# Antibody Fv designs against a bacterial large polyvalent protein associated domain-containing protein

The target is a bacterial large polyvalent protein associated domain-containing protein, or possibly one domain of it.

Target sequence: MSEQKCRKVYVPVNLDVDAEGNIRPRLIRWIDGRVYEIDRLKHKCRAASTKVGGCGIRYTVMIGGHESFLYNEDEKWFVEAKEQCL

Starting Fv, with VH and VL each numbered sequentially: VH: QVQLQQSGPRLVRPSQTLSLTCAISGDSVSSTSSIWSWIRQSPSRGLEWLGRTYYVSKYYNDYAVSVKSRITVNPDTSRNQFTLQLNSVTPEDTALYYCARSFVENLGVITGLHYWGQGTLVTVSS VL: QSALTQPASVSGSPGQSITISCTGTSSDIGAFDFVSWYQQHPDKAPKVLLYEVSRRPSGVSSRFSGSKSGNTASLTISGLQAEDQADYHCSSFARNSPLVFGGGTKLTVL

Predicted structure:
Amino acid sequence: MSEQKCRKVYVPVNLDVDAEGNIRPRLIRWIDGRVYEIDRLKHKCRAASTKVGGCGIRYTVMIGGHESFLYNEDEKWFVEAKEQCL
Amino acid sequence: QVQLQQSGPRLVRPSQTLSLTCAISGDSVSSTSSIWSWIRQSPSRGLEWLGRTYYVSKYYNDYAVSVKSRITVNPDTSRNQFTLQLNSVTPEDTALYYCARSFVENLGVITGLHYWGQGTLVTVSS
Amino acid sequence: QSALTQPASVSGSPGQSITISCTGTSSDIGAFDFVSWYQQHPDKAPKVLLYEVSRRPSGVSSRFSGSKSGNTASLTISGLQAEDQADYHCSSFARNSPLVFGGGTKLTVL
């Protein structure tokens, strides 16, 4: 079996922050300028990324019908970006 | 395998709108794993990226600064194609126009332009 | 006025190695690892040789390799063959544009 390789990619994010300070990520801007709107926030917890390293608040989100992890690492946001097989 | 078939007029008069179509087979214009681009090529400017359309939860467009006031790229899901419209053309828009496709993974690496249409030479002249 | 600078022409003999440079800025090649290289024979569409600086798609010969250092990317063609005579284009992501191209390099095989 082969494992999916991943890279740690810090990304710009658009957030809604309410008056109580609750953060809801709205979208990610990819490195080529593409927009990934977050369809739904499923869960958040403090977690470490075993795939690419780092830790912080992990947001489990739905983007384009797929589940993804978005990490807030001390106000810097990163994803576990998949490497493509060609 | 993915194939891109271009169509459209070869001669356009100055101030008119250049319209080209890129028909897709072997993939869907609504695929979340694809970016659909228009590129042109001329002896004086070489290859020049013009714009793209892509779908995540809806269609988005990005355009090159040099043309963004005049360009529209439209996906057409019913015909599985995408179009280029470039308004108010001048002779400087004379070029060989290509459509092309890039493969992407969701939150992943973006490949180069792997599939290209055959090209359409468009002359802008009175 | 291409966003990326390539030499206008390069030449080599069969069997030799040649390198084509592609120089940008800290806002494109220097900022991203998303350089691609394309081969274009006369009257044909470009064909991707490399993406992400050095990755080869399936079906592209290992004679083509890529690297970058600072703001300059390089395409190296080893074991030069007559069929390699073509135009070569580089591209990169840039902070202000999803894609910018170099001016192209004509490779002549002598």

All structures and binding changes described here are computed predictions, not experimental observations.

## 1. VL R55→N

VL R55→N, in CDR-L2, leaves predicted affinity about the same. Arginine forms a salt bridge with target E83 and a hydrogen bond to the backbone of target Q84, while asparagine holds no lasting contact. These polar links apparently add little net benefit. The starting Fv remains the working design.

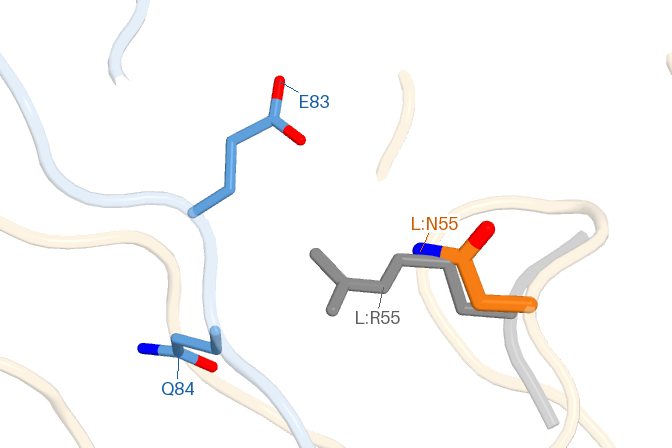
VL R55→N beside target E83 and Q84, with the old side chain gray, the new one orange and target residues blue. The close-ups each come from a single predicted structure, whose polar contacts are dashed; the text counts only contacts that most of the models share.

## 2. VH L107→M

With VH L107→M, in CDR-H3, the modelled interaction is essentially unchanged. Both side chains rest against target I28, W30, Y36, I63 and V79, although methionine lacks leucine's backbone hydrogen bond with target K82. Flexible methionine seems able to adapt to this hydrophobic patch. Leucine stays.

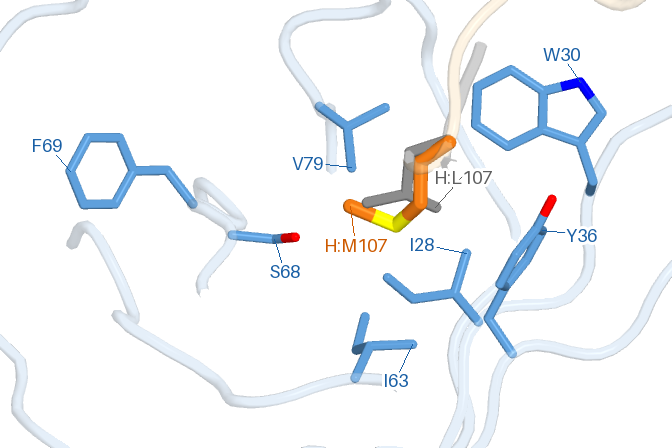
VH L107→M among target I28, W30, Y36, I63 and V79.

## 3. VH V104→L

VH V104→L is predicted to destabilize the complex. This CDR-H3 valine lies against target R34, but the leucine cannot be placed reliably. A longer side chain may not fit there, though no contacts are available to confirm this. Valine is retained.

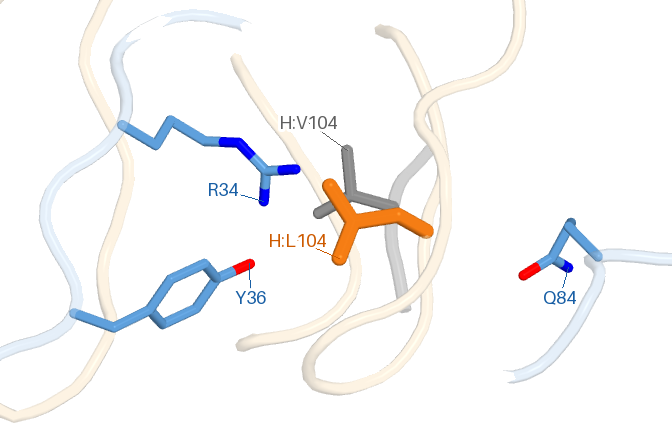
VH V104→L near target R34, Y36 and Q84.

## 4. VH N106→I

Predicted affinity rises with VH N106→I, in CDR-H3. Asparagine only grazes target Y36, I63, H66, S68 and K82, whereas isoleucine settles against Y36 and I63. Covering these side chains with a nonpolar group probably explains the gain. Elsewhere, VH S57 gains a hydrogen bond to target D39, and VH R52 loses its packing against target R34. The edit enters the working design.

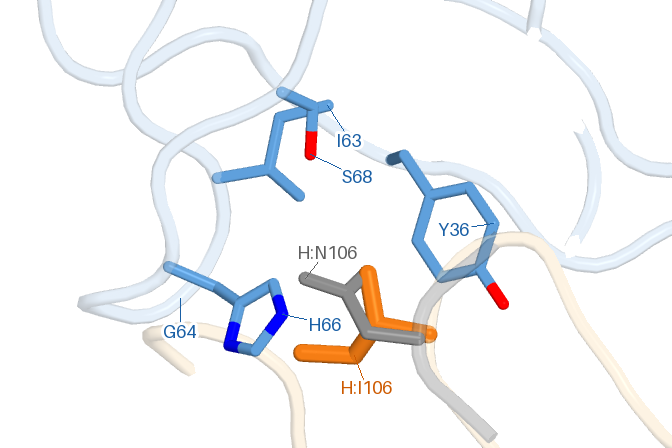
VH N106→I with target Y36, I63, G64, H66 and S68.

## 5. VH H114→D

The design carrying VH H114→D scores about level with the working design. Neither residue at this CDR-H3 position keeps a steady hold on the target, which may be why the added charge is tolerated. VH S57 loses its bond to target D39 and VH F103 its contact with target L86, without evident cost. Histidine stays.

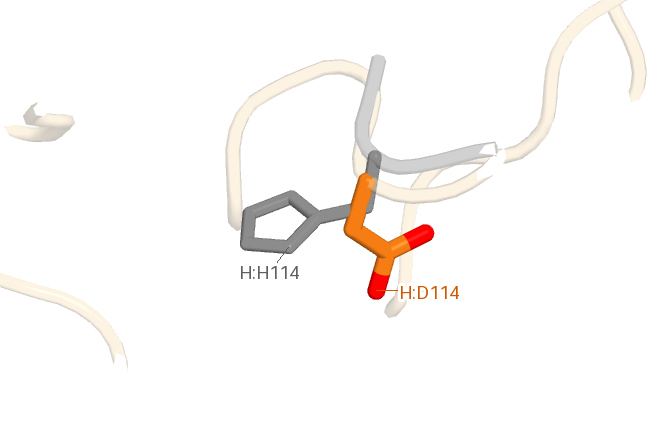
VH H114→D, with no target residue close enough to draw.

## 6. VH I110→Y

VH I110→Y, in CDR-H3, is predicted to stabilize the complex. Isoleucine touches target D32, yet tyrosine has no persistent target contact, so direct packing does not explain the result. Instead, the backbones of VH V104 and E105 gain hydrogen bonds to target R34, and that of VH E105 also bonds to target Q84, while VH F103 leaves target L86. Tyrosine may favor a loop shape that presents the backbone better. It is carried forward alongside VH I106.

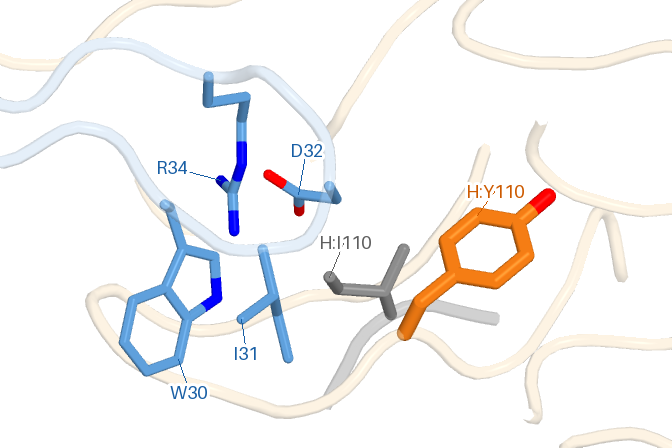
VH I110→Y near target W30, I31, D32 and R34.

## 7. VH L107→I

Predicted affinity falls sharply with VH L107→I. Isoleucine still meets target W30, Y36 and V79, and adds I63, but the backbone bond with target K82 disappears. So do the bonds from VH V104 and E105 to target R34 and from VH S57 to target D39.

Methionine also lost the bond to target K82, in an earlier background and without penalty, so that loss alone is a poor explanation. More likely, isoleucine's branch next to the backbone disturbs the surrounding loop. Leucine is kept.

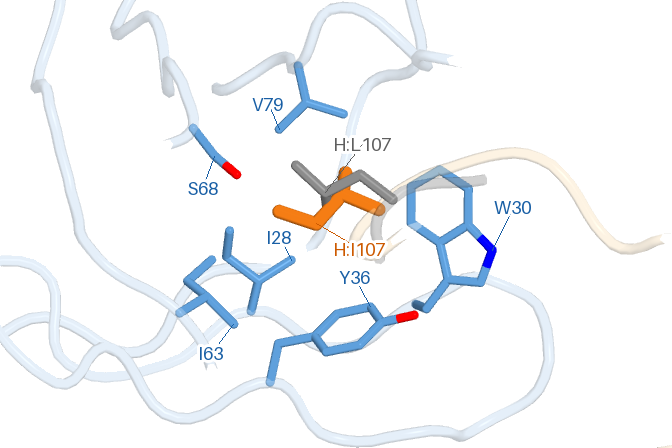
VH L107→I among target I28, W30, Y36, I63 and V79.

## 8. VH G108→L

VH G108→L makes the modelled interaction much weaker. This CDR-H3 position keeps its backbone bond to target W30, and leucine adds contacts with target K82, E83 and Q84. However, VH V104 and E105 lose their bonds to target R34, with VH E105 gaining one to target Y36, and VH S57 releases target D39. Glycine probably permits a close fit or backbone shape that leucine cannot match, and it stays.

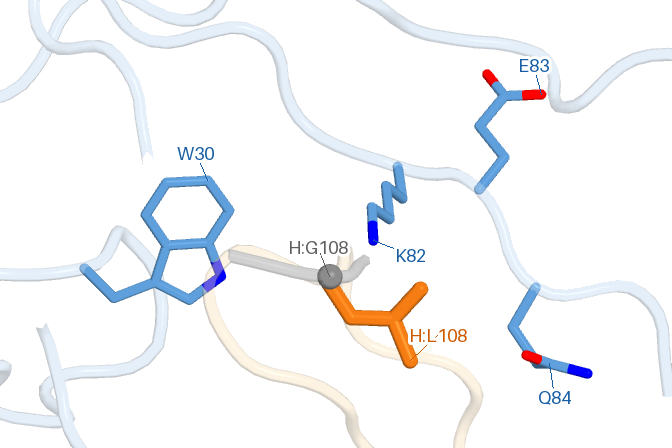
VH G108→L beside target W30, K82, E83 and Q84.

## 9. VH E105→D

The design with VH E105→D scores far below the working design. This CDR-H3 glutamate forms a salt bridge with target K82, lies against K82 and Q84, and bonds through its backbone to target R34 and Q84. Aspartate retains only the packing against K82, and neighboring VH V104 and I106 also lose contacts. The charge is the same, so the shorter reach is a likely cause. Glutamate remains.

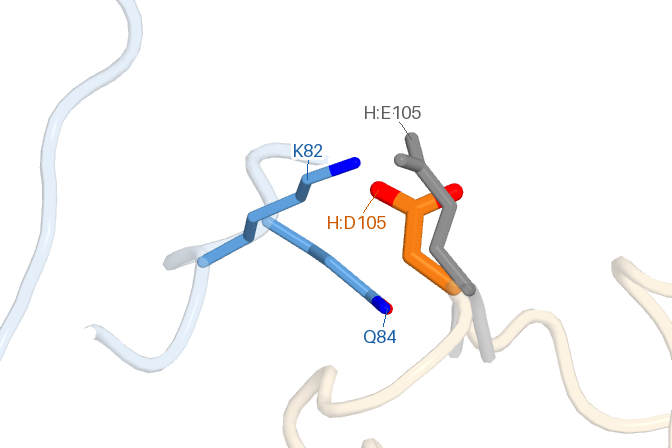
VH E105→D with target K82 and Q84.

## 10. VH S57→D

VH S57→D, in CDR-H2, is predicted to destabilize the complex greatly. Serine hydrogen-bonds to target D39, while the placement of aspartate is uncertain. Repulsion from target D39 and nearby E37 is plausible, but this is an inference from chemistry alone. The working design keeps serine.

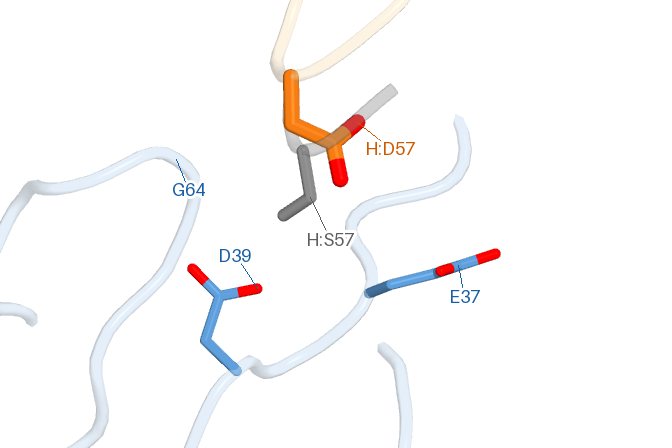
VH S57→D near target E37, D39 and G64.

## 11. VH V109→L

The modelled interaction gets stronger with VH V109→L, in CDR-H3. Leucine preserves valine's contact with target R7 and its backbone bond with target K82, and extends the packing across target A81, K82 and E83. This broader fit appears to outweigh the loss of hydrogen bonds from this position to target Q84 and from VL Y51 to target L86. The edit joins VH I106 and Y110 in the working design.

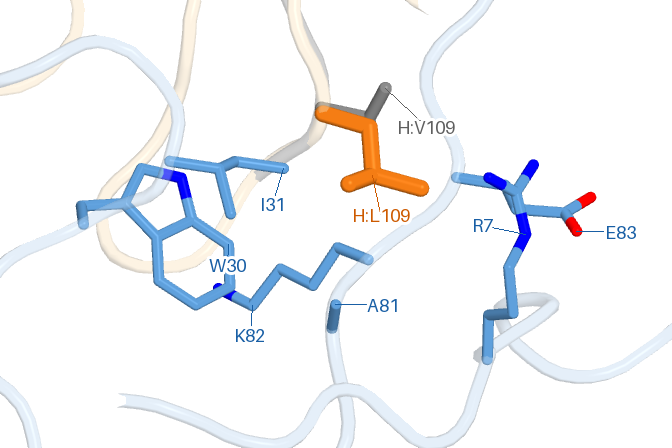
VH V109→L with target R7, A81, K82 and E83.

## 12. VL F93→I

Predicted affinity hardly moves with VL F93→I, in CDR-L3. Phenylalanine touches target I31 and D32, whereas isoleucine reaches only D32. Meanwhile, VL Y51 regains its bond to the backbone of target L86. The aromatic ring seems dispensable, but replacing it brings no gain, so phenylalanine stays.

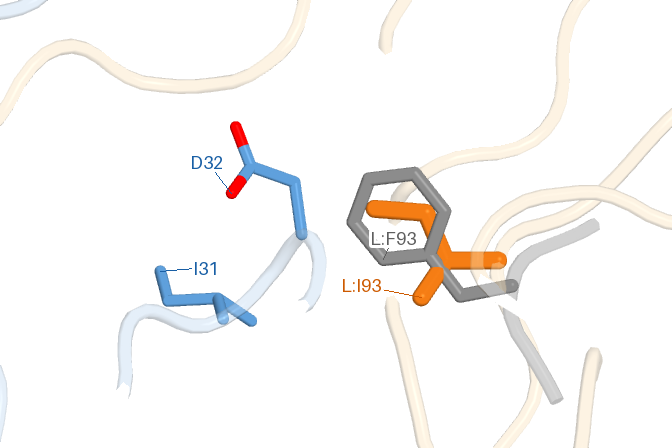
VL F93→I beside target I31 and D32.

## 13. VH I106→V

With VH I106→V, predicted affinity falls. Isoleucine now spans target Y36, I63, G64 and H66, while the smaller valine keeps only I63 and H66. A new hydrogen bond from VH T32 to target H66 evidently does not compensate. Together with the asparagine comparison, this suggests that the site needs both nonpolar character and sufficient size. Isoleucine is retained.

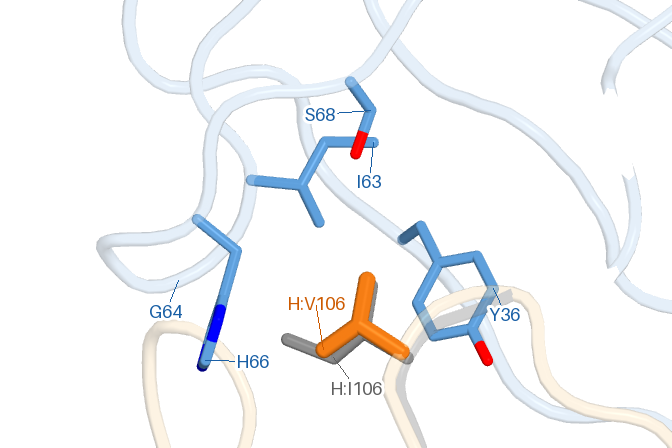
VH I106→V with target Y36, I63, G64, H66 and S68.

## 14. VH H114→D

VH H114→D, made in the current background, scores below the working design. Histidine now rests against target L86, and so does aspartate. VH E105 loses its backbone bond to target Q84, while VL Y51 gains a bond to the backbone of target L86. The edit was neutral when this position was disengaged, so a negative charge may be costly only when held against the target's leucine. Histidine remains.

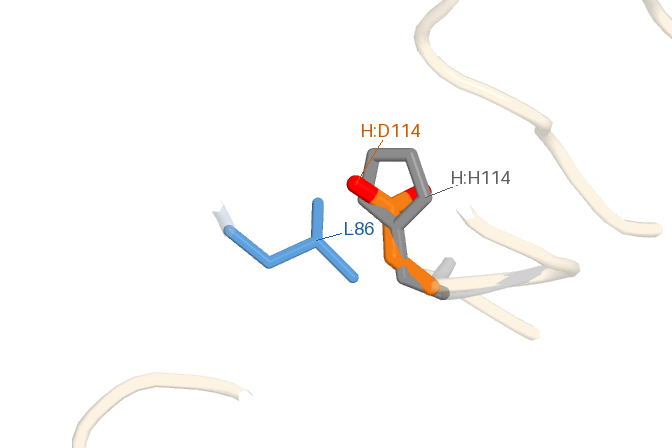
VH H114→D beside target L86.

## 15. VH Y54→M

The modelled interaction gets far weaker with VH Y54→M, in CDR-H2. Tyrosine lies against target R34 and hydrogen-bonds to the backbone of target V35. Methionine has no dependable placement, so its contacts cannot be compared, but it lacks both the flat ring and the hydroxyl that probably anchor this loop. Tyrosine is kept.

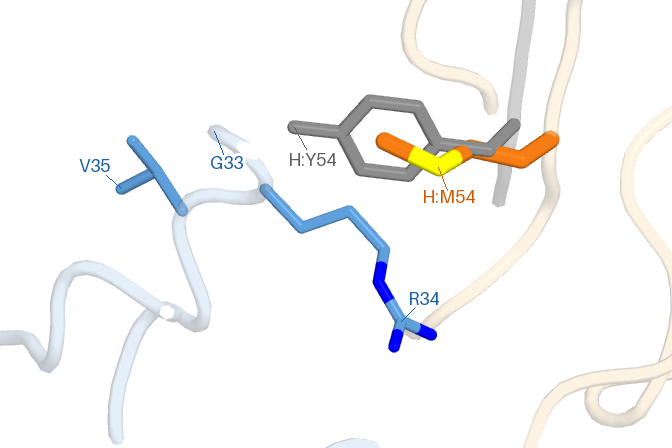
VH Y54→M near target G33, R34 and V35.

## The final design

The best design overall carries VH N106→I/V109→L/I110→Y. It scores far above the starting Fv, and its interface is predicted with confidence.

Final sequence: VH: QVQLQQSGPRLVRPSQTLSLTCAISGDSVSSTSSIWSWIRQSPSRGLEWLGRTYYVSKYYNDYAVSVKSRITVNPDTSRNQFTLQLNSVTPEDTALYYCARSFVEILGLYTGLHYWGQGTLVTVSS VL: QSALTQPASVSGSPGQSITISCTGTSSDIGAFDFVSWYQQHPDKAPKVLLYEVSRRPSGVSSRFSGSKSGNTASLTISGLQAEDQADYHCSSFARNSPLVFGGGTKLTVL

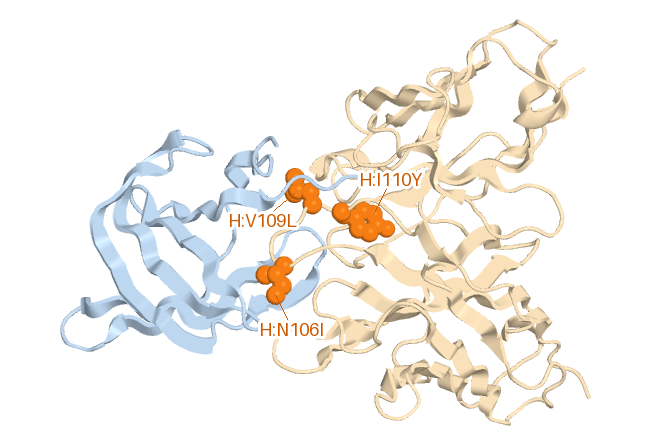
The whole final complex, with the target pale blue, the binder pale orange and side chains that differ from the start as orange spheres.

## What this target wants from a binder

The predictions favor a CDR-H3 that combines hydrophobic packing with backbone hydrogen bonds. Isoleucine at VH 106 covers target Y36 and I63, leucine at VH 107 meets target W30, Y36 and V79, and leucine at VH 109 reaches from target R7 to A81–E83. Methionine appears tolerable at VH 107. Around these, the preferred residues are compact VH V104, VH E105 with the length to reach target K82, VH G108 without a side chain, and VH Y110, whose benefit seems indirect. In CDR-H2, the predictions favor aromatic VH Y54 against target R34 and small, uncharged VH S57 beside target D39.

They disfavor leucine's added bulk at VH 104 or 108, shorter side chains at VH 105 or 106, branching next to the backbone at VH 107, and loss of the tyrosine at VH 54. Aspartate is best avoided at VH 57, and at VH 114 when that position meets target L86. VL 55 and 93 look more forgiving, though each was tested with only one replacement.